# Designing a minibinder against a Nocardioides DUF6907 domain-containing protein

The site on this DUF6907 domain-containing protein from Nocardioides mixes acidic loops, scattered arginines and nonpolar side chains on strands. A binder must accommodate both signs of charge at close range while making up for the water it displaces.

Target sequence: MDDQRPTWLQESCPAWCTREHEEDDHPADRYHASEATFLPAIAATADTVPAASSADAVELIIHIRRQLDDPTDWVTVEPAQTRLPRLTLTRESAARLVRALAEQLDRDA

Starting minibinder, 82 residues: SLERRFSRLIAAAYRFVRKYKKEKRMSPEELKELHDLIRESEIAEYKAKRNLKKYRNFYKQIKEARKQLRLALDDYERRLRQ

None of these binders has been made or assayed; all structures and binding effects are predictions. Each mutant is built on, and compared with, the best design so far, called the current lead. Mutated positions belong to the binder, and the residues they contact belong to the target.

## The strand surface and the acidic loop

The first mutant combines K47Y and K63R. K47, on helix 2, only grazes target F38, E59 and A80, while K63, on helix 3, pairs with D25 and hydrogen-bonds to the E20 backbone. This variant is predicted to bind more tightly than the start and becomes the current lead. Y47 lies against F38, E59, I61 and A80 and hydrogen-bonds to E59, whereas R63 repeats the lysine's contacts. The ring plausibly covers the strands better, although this mutant alone cannot apportion credit.

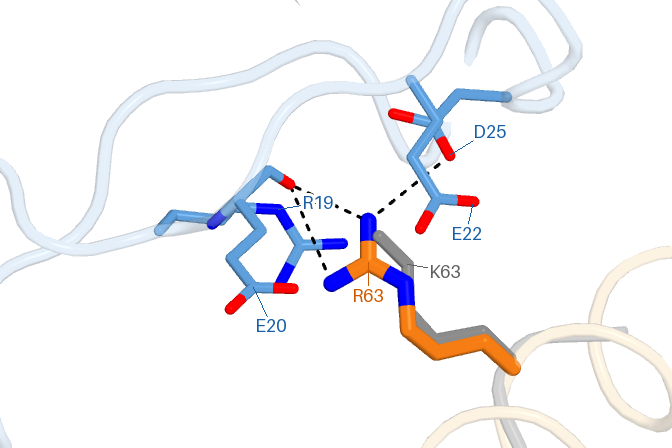
K63R beside target R19, E20, E22 and D25, with the old side chain gray, the new one orange and target residues blue. Here and below, any dashes link polar atoms that lie close in one sampled model; the text goes by what most predictions agree on, which may be fewer bonds.

S7K alters a helix 1 position with no stable target contact, and R63K restores lysine opposite D25. Predicted binding is judged about equivalent, so the lead stands. K7 also finds no partner, and K63 keeps the bonds to E20 and D25. Either base seems to serve at 63, which points to Y47 as the source of the earlier gain.

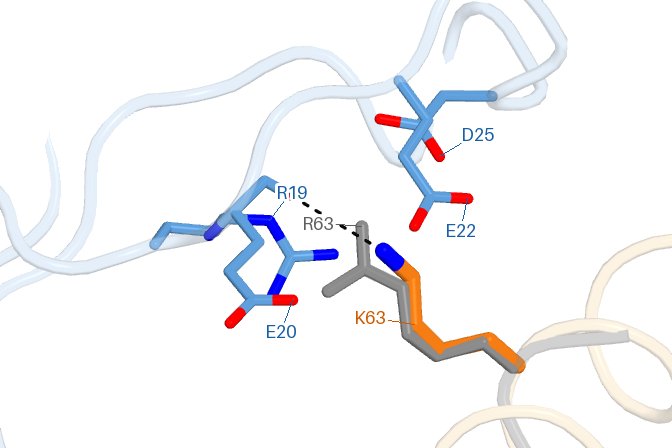
R63K with target R19, E20, E22 and D25.

Next come E42D, Y46A, K49R and L52K. In the lead, E42 pairs with target R86; Y46 contacts A36, F38, I61 and H63; K49 bonds to T18 and E35; and L52, in a loop, brushes E20. Benchmarked against the current lead, the mutant ranks higher for predicted binding, and all four mutations are carried forward. D42 pairs with R65, A46 touches only I61, R49 rests on R19 and hydrogen-bonds to T18 and the S34 backbone, and K52 forms a salt bridge with E20. Better charge pairing may outweigh the lost aromatic packing, but no single mutation is isolated.

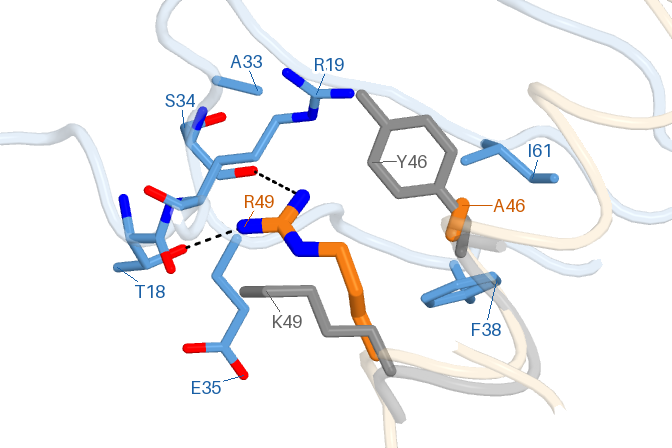
Y46A and K49R among target T18, R19, S34, E35, F38 and I61.

## Helix 2 and its neighbors on helix 3

R39F and E40S change adjacent residues. R39 pairs with target E78, hydrogen-bonds to the T82 and L84 backbones and lies along R86, while E40 hydrogen-bonds to T82. Once both are made, the binder is expected to grip more loosely than the current lead. F39 retains only packing against R86, and S40 has no lasting contact, suggesting that a ring cannot replace this polar network.

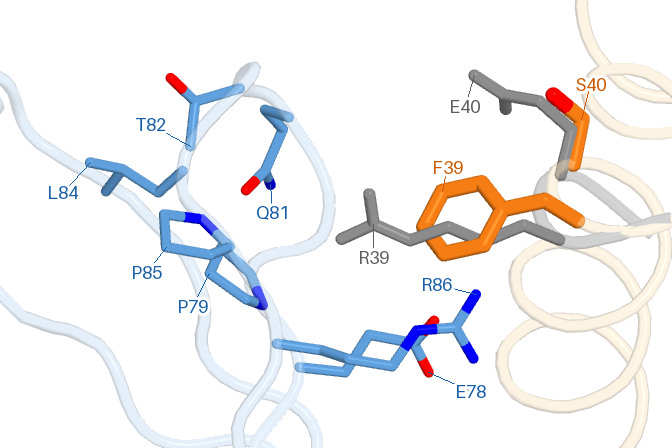
R39F and E40S near target E78, T82, L84 and R86.

R39A shortens the same arginine, and R66Y replaces a helix 3 partner of target D29. If these go ahead, the current lead remains by far the better predicted binder. A39 scarcely reaches T82, binder E40 loses its hold there, and Y66 touches D29 without a salt bridge. Losing charge pairs in separate regions probably accounts for the large drop.

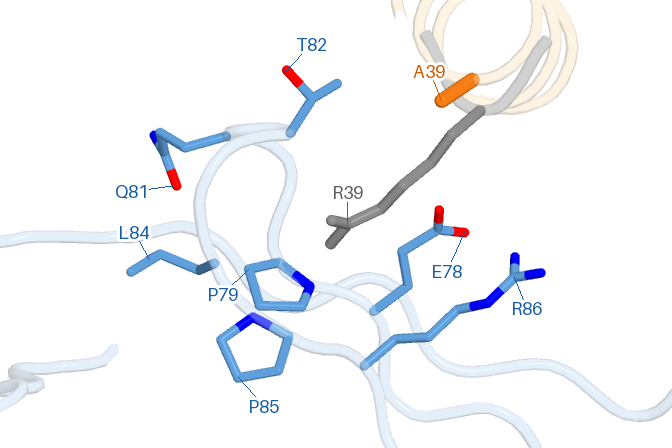
R39A facing target E78, T82, L84 and R86.

D42E and Y47K restore two starting residues, replacing the aspartate paired with target R65 and the tyrosine spanning F38, E59, I61 and A80. The variant is modelled to bind less tightly than the current lead. E42 pairs with R65 and R86 but approaches the like-charged D29, and K47 keeps F38 and pairs with E59 but leaves I61 and A80. The added salt bridges apparently do not repay the lost ring.

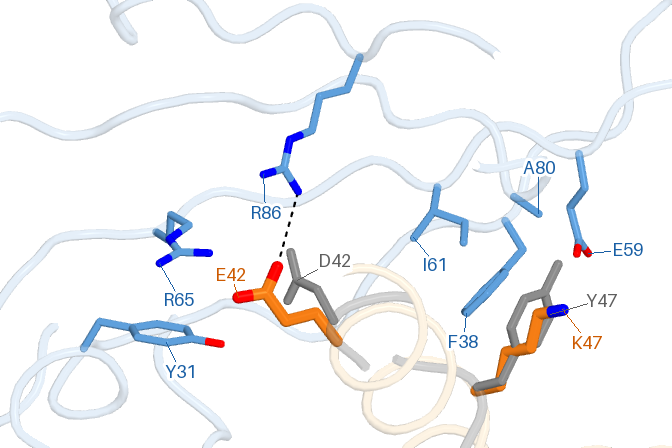
Y47K and D42E with target F38, E59, I61, R65, A80 and R86.

D42L removes the charge facing target R65, and R70I replaces an arginine that lies across H26 and A28 and pairs with D29. Computed binding is judged far worse. L42 merely grazes Y31, I70 keeps H26 and A28 but not D29, and binder R66 no longer packs against D29. Both sites probably need charge more than nonpolar bulk.

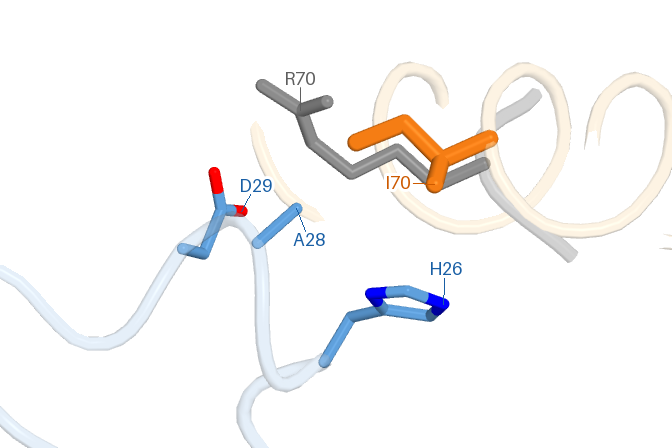
R70I against target H26, A28 and D29.

## The target loops around the strands

L71F and D74P both concern target H26, which L71 leans on and D74 hydrogen-bonds. Against the current lead, this mutant ranks lower for predicted binding. F71 still touches H26, but P74 has no stable contact. The missing hydrogen bond may be responsible, and proline may also distort helix 3.

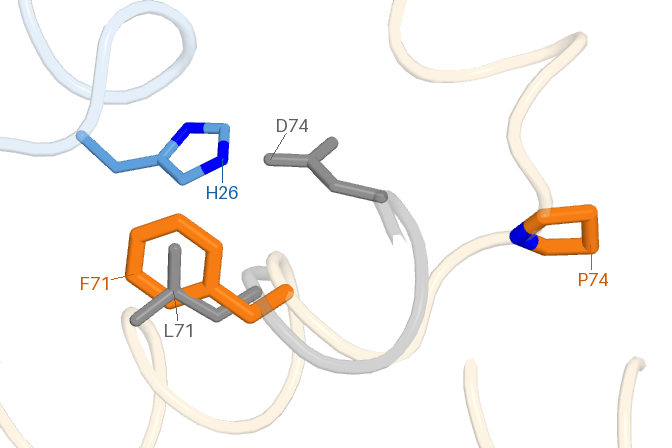
L71F and D74P beside target H26.

R39L with R66Y replaces the arginines paired with target E78 and D29. With these made, the binder is expected to hold far more loosely. L39 rests on T82 and Y66 on D29, but the salt bridges and the backbone hydrogen bonds from position 39 are gone. Leucine, like alanine, presumably cannot stand in for a guanidinium group, though R66Y accompanies both.

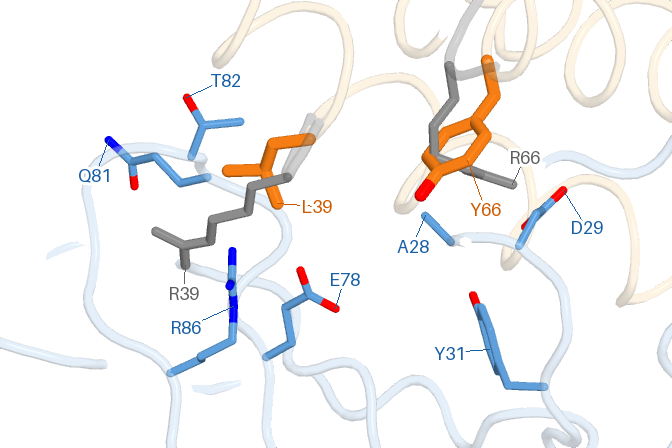
R39L and R66Y with target D29, Y31, E78, T82 and R86.

R49D reverses the charge of a residue contacting target T18, R19 and S34, and L71G removes a side chain from H26. The current lead is roughly matched in predicted binding and is retained. D49 disengages and G71 hardly reaches H26, while binder K52 and Y59 gain packing against E20. The lost contacts may be dispensable, or the new ones may compensate.

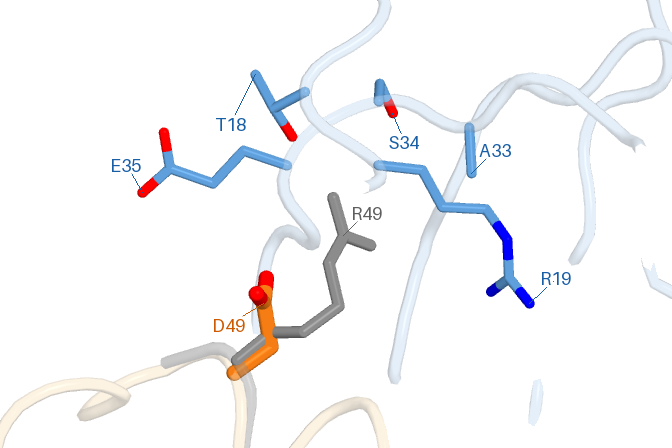
R49D near target T18, R19, S34 and E35.

## The combined face of the helices

One mutant joins E40A, D42Y, R66H and L71T, at positions contacting target T82, R65, D29 and H26, respectively. It is predicted to bind far less tightly than the current lead. Y42 meets Y31, both Y42 and H66 hydrogen-bond to D29, and A40 and T71 make only glancing contact. Hydrogen bonds seem a poor exchange for the salt bridges, although the other losses may contribute.

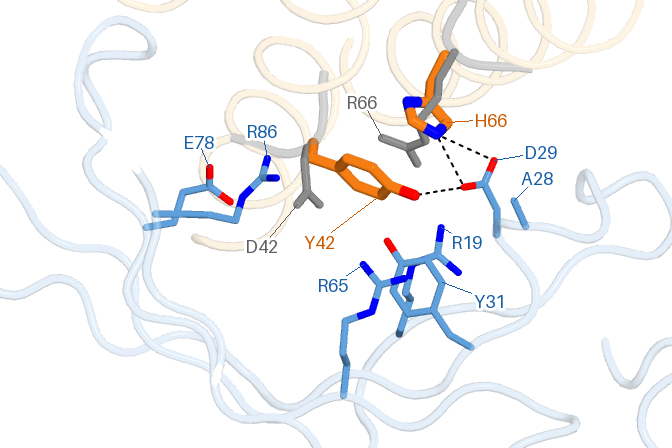
D42Y and R66H among target D29, Y31, R65 and E78.

R5A removes a helix 1 side chain bonded to the target A80 backbone, Y47F deletes the hydroxyl facing E59, and R63K and R70K put lysines opposite D25 and D29. Modelled binding is judged far worse. A5 loses contact, F47 keeps F38, I61 and A80 but not E59, and both lysines retain their salt bridges, though K70 leaves A28. Since lysine is tolerated at 63 in an earlier mutant, the cost probably lies among the other mutations.

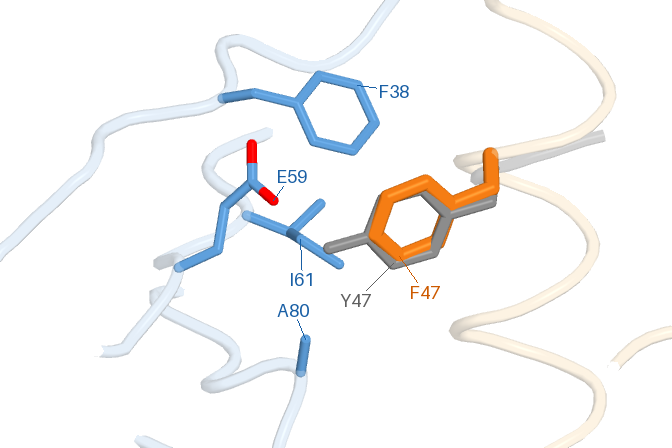
Y47F over target F38, E59, I61 and A80.

R39K, A46E, R70Q and L71E alter residues whose partners include target E78, I61, D29 and H26, respectively. Compared with the current lead, the variant ranks lower in computed binding. K39 keeps only the L84 backbone bond, E46 meets I61 and H63, Q70 retains only H26, and E71 skims it. Positive charge alone seems not to reproduce the R39 network, and extra carboxylates may suit this acidic site poorly.

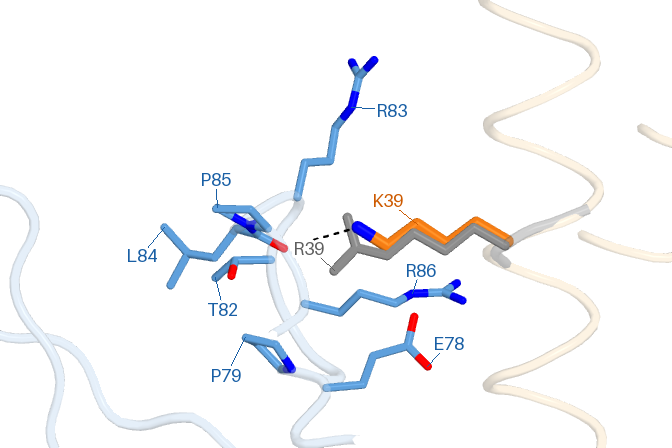
R39K beside target E78, T82, L84 and R86.

Y47V shrinks the ring covering the target strands, and R63S shortens the partner of E20 and D25. Once these are made, the predicted grip is far looser. V47 reaches only F38, S63 has no stable partner, and binder R50 loses its salt bridge with E59. Both replacements are probably too short.

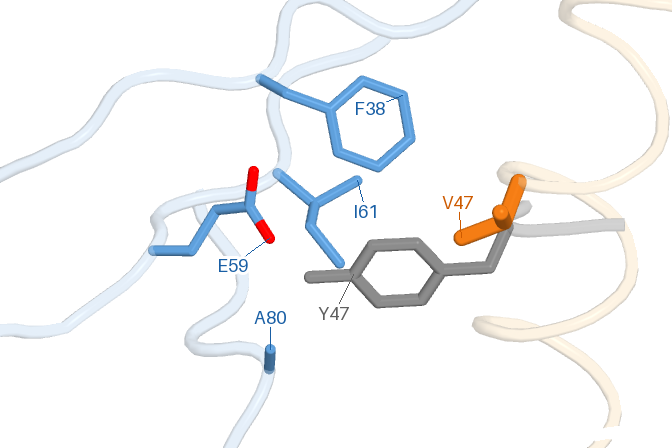
Y47V with target F38, E59, I61 and A80.

R70I returns with D74Q, changing the partners of target D29 and H26. The current lead remains the better binder in the prediction. Q74 preserves the H26 hydrogen bond, whereas I70 touches H26 and A28 without engaging D29. The missing salt bridge is therefore the likelier cause.

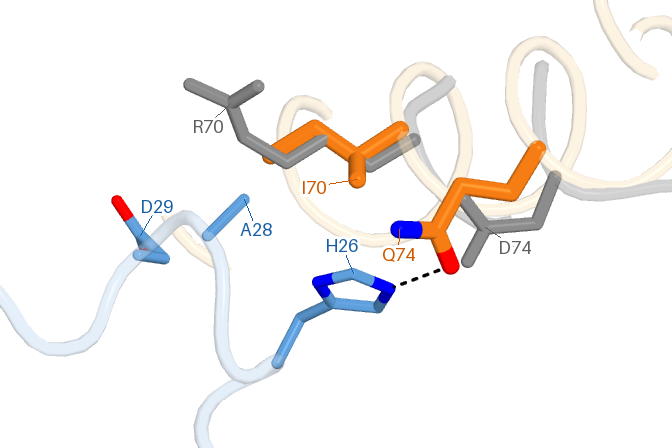
R70I and D74Q near target H26, A28 and D29.

I43Y, E45D, Y47N and R49Y all lie on helix 2, where I43 touches target E78 and A80, E45 pairs with R19, Y47 covers the strands and R49 bonds to T18 and S34. This variant is computed to bind far less tightly. Y43 meets I61 and A80, D45 keeps R19, Y49 contacts T18 and E35, and N47 retains only F38. Tyrosines placed nearby apparently do not make up for the one at 47.

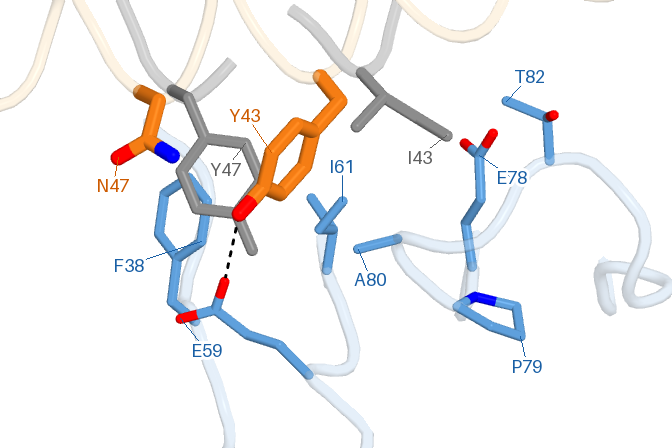
I43Y and Y47N among target F38, E59, I61, E78 and A80.

R5K, E45A, R70T and L71K change partners of target A80, R19, D29 and H26, respectively. Predicted binding is judged far worse than that of the current lead. K5 and A45 disengage, T70 keeps only H26, K71 grazes it, and binder E40 and D42 lose T82 and R65. The decline likely reflects several polar losses together.

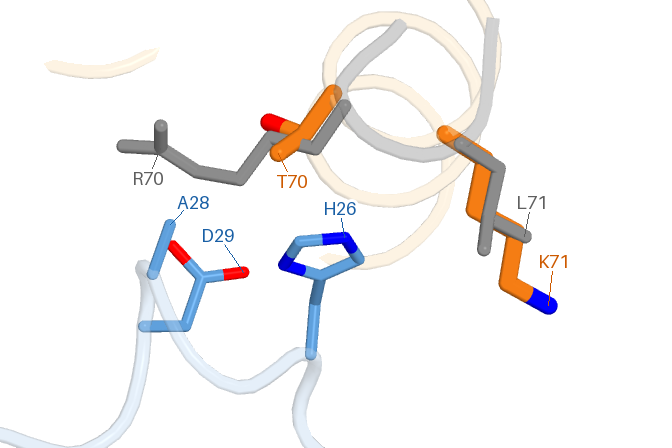
R70T and L71K with target H26, A28 and D29.

## The whole interface

The best design carries E42D, Y46A, K47Y, K49R, L52K and K63R. It ranks far above the start in predicted binding, and its interface is modelled with confidence.

Final sequence: SLERRFSRLIAAAYRFVRKYKKEKRMSPEELKELHDLIRESDIAEAYARRNKKKYRNFYKQIREARKQLRLALDDYERRLRQ

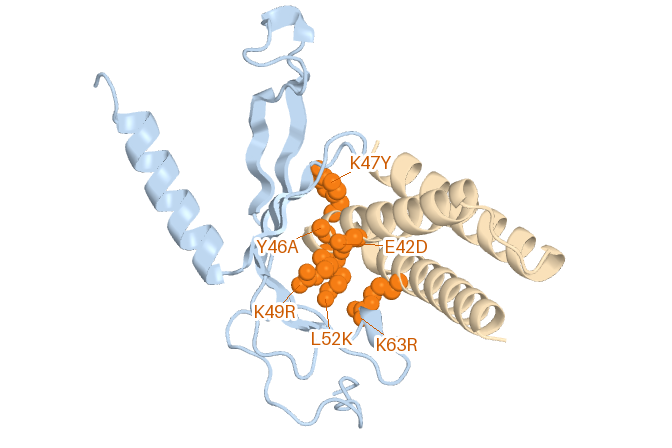
The final complex, with the target pale blue, the binder pale orange and side chains that differ from the start as orange spheres.

The predictions favor an aromatic contact on the strands surrounded by well-placed charges. The clearest preferences are tyrosine at binder position 47, covering target F38, I61 and A80 while bonding to E59; arginine at 39, joining E78 to the T82 and L84 backbones; and arginine at 70, spanning H26, A28 and D29. Aspartate at 42 facing R65 and arginine at 66 facing D29 also appear favored, although every preference rests on combined mutations.

Position 63 accepts lysine or arginine, 46 can be small, and 49 and 71 tolerate substantial change. The predictions argue against replacing the tyrosine at 47, trading the salt bridges at 39, 42, 66 and 70 for neutral side chains, or placing proline in helix 3 beside target H26.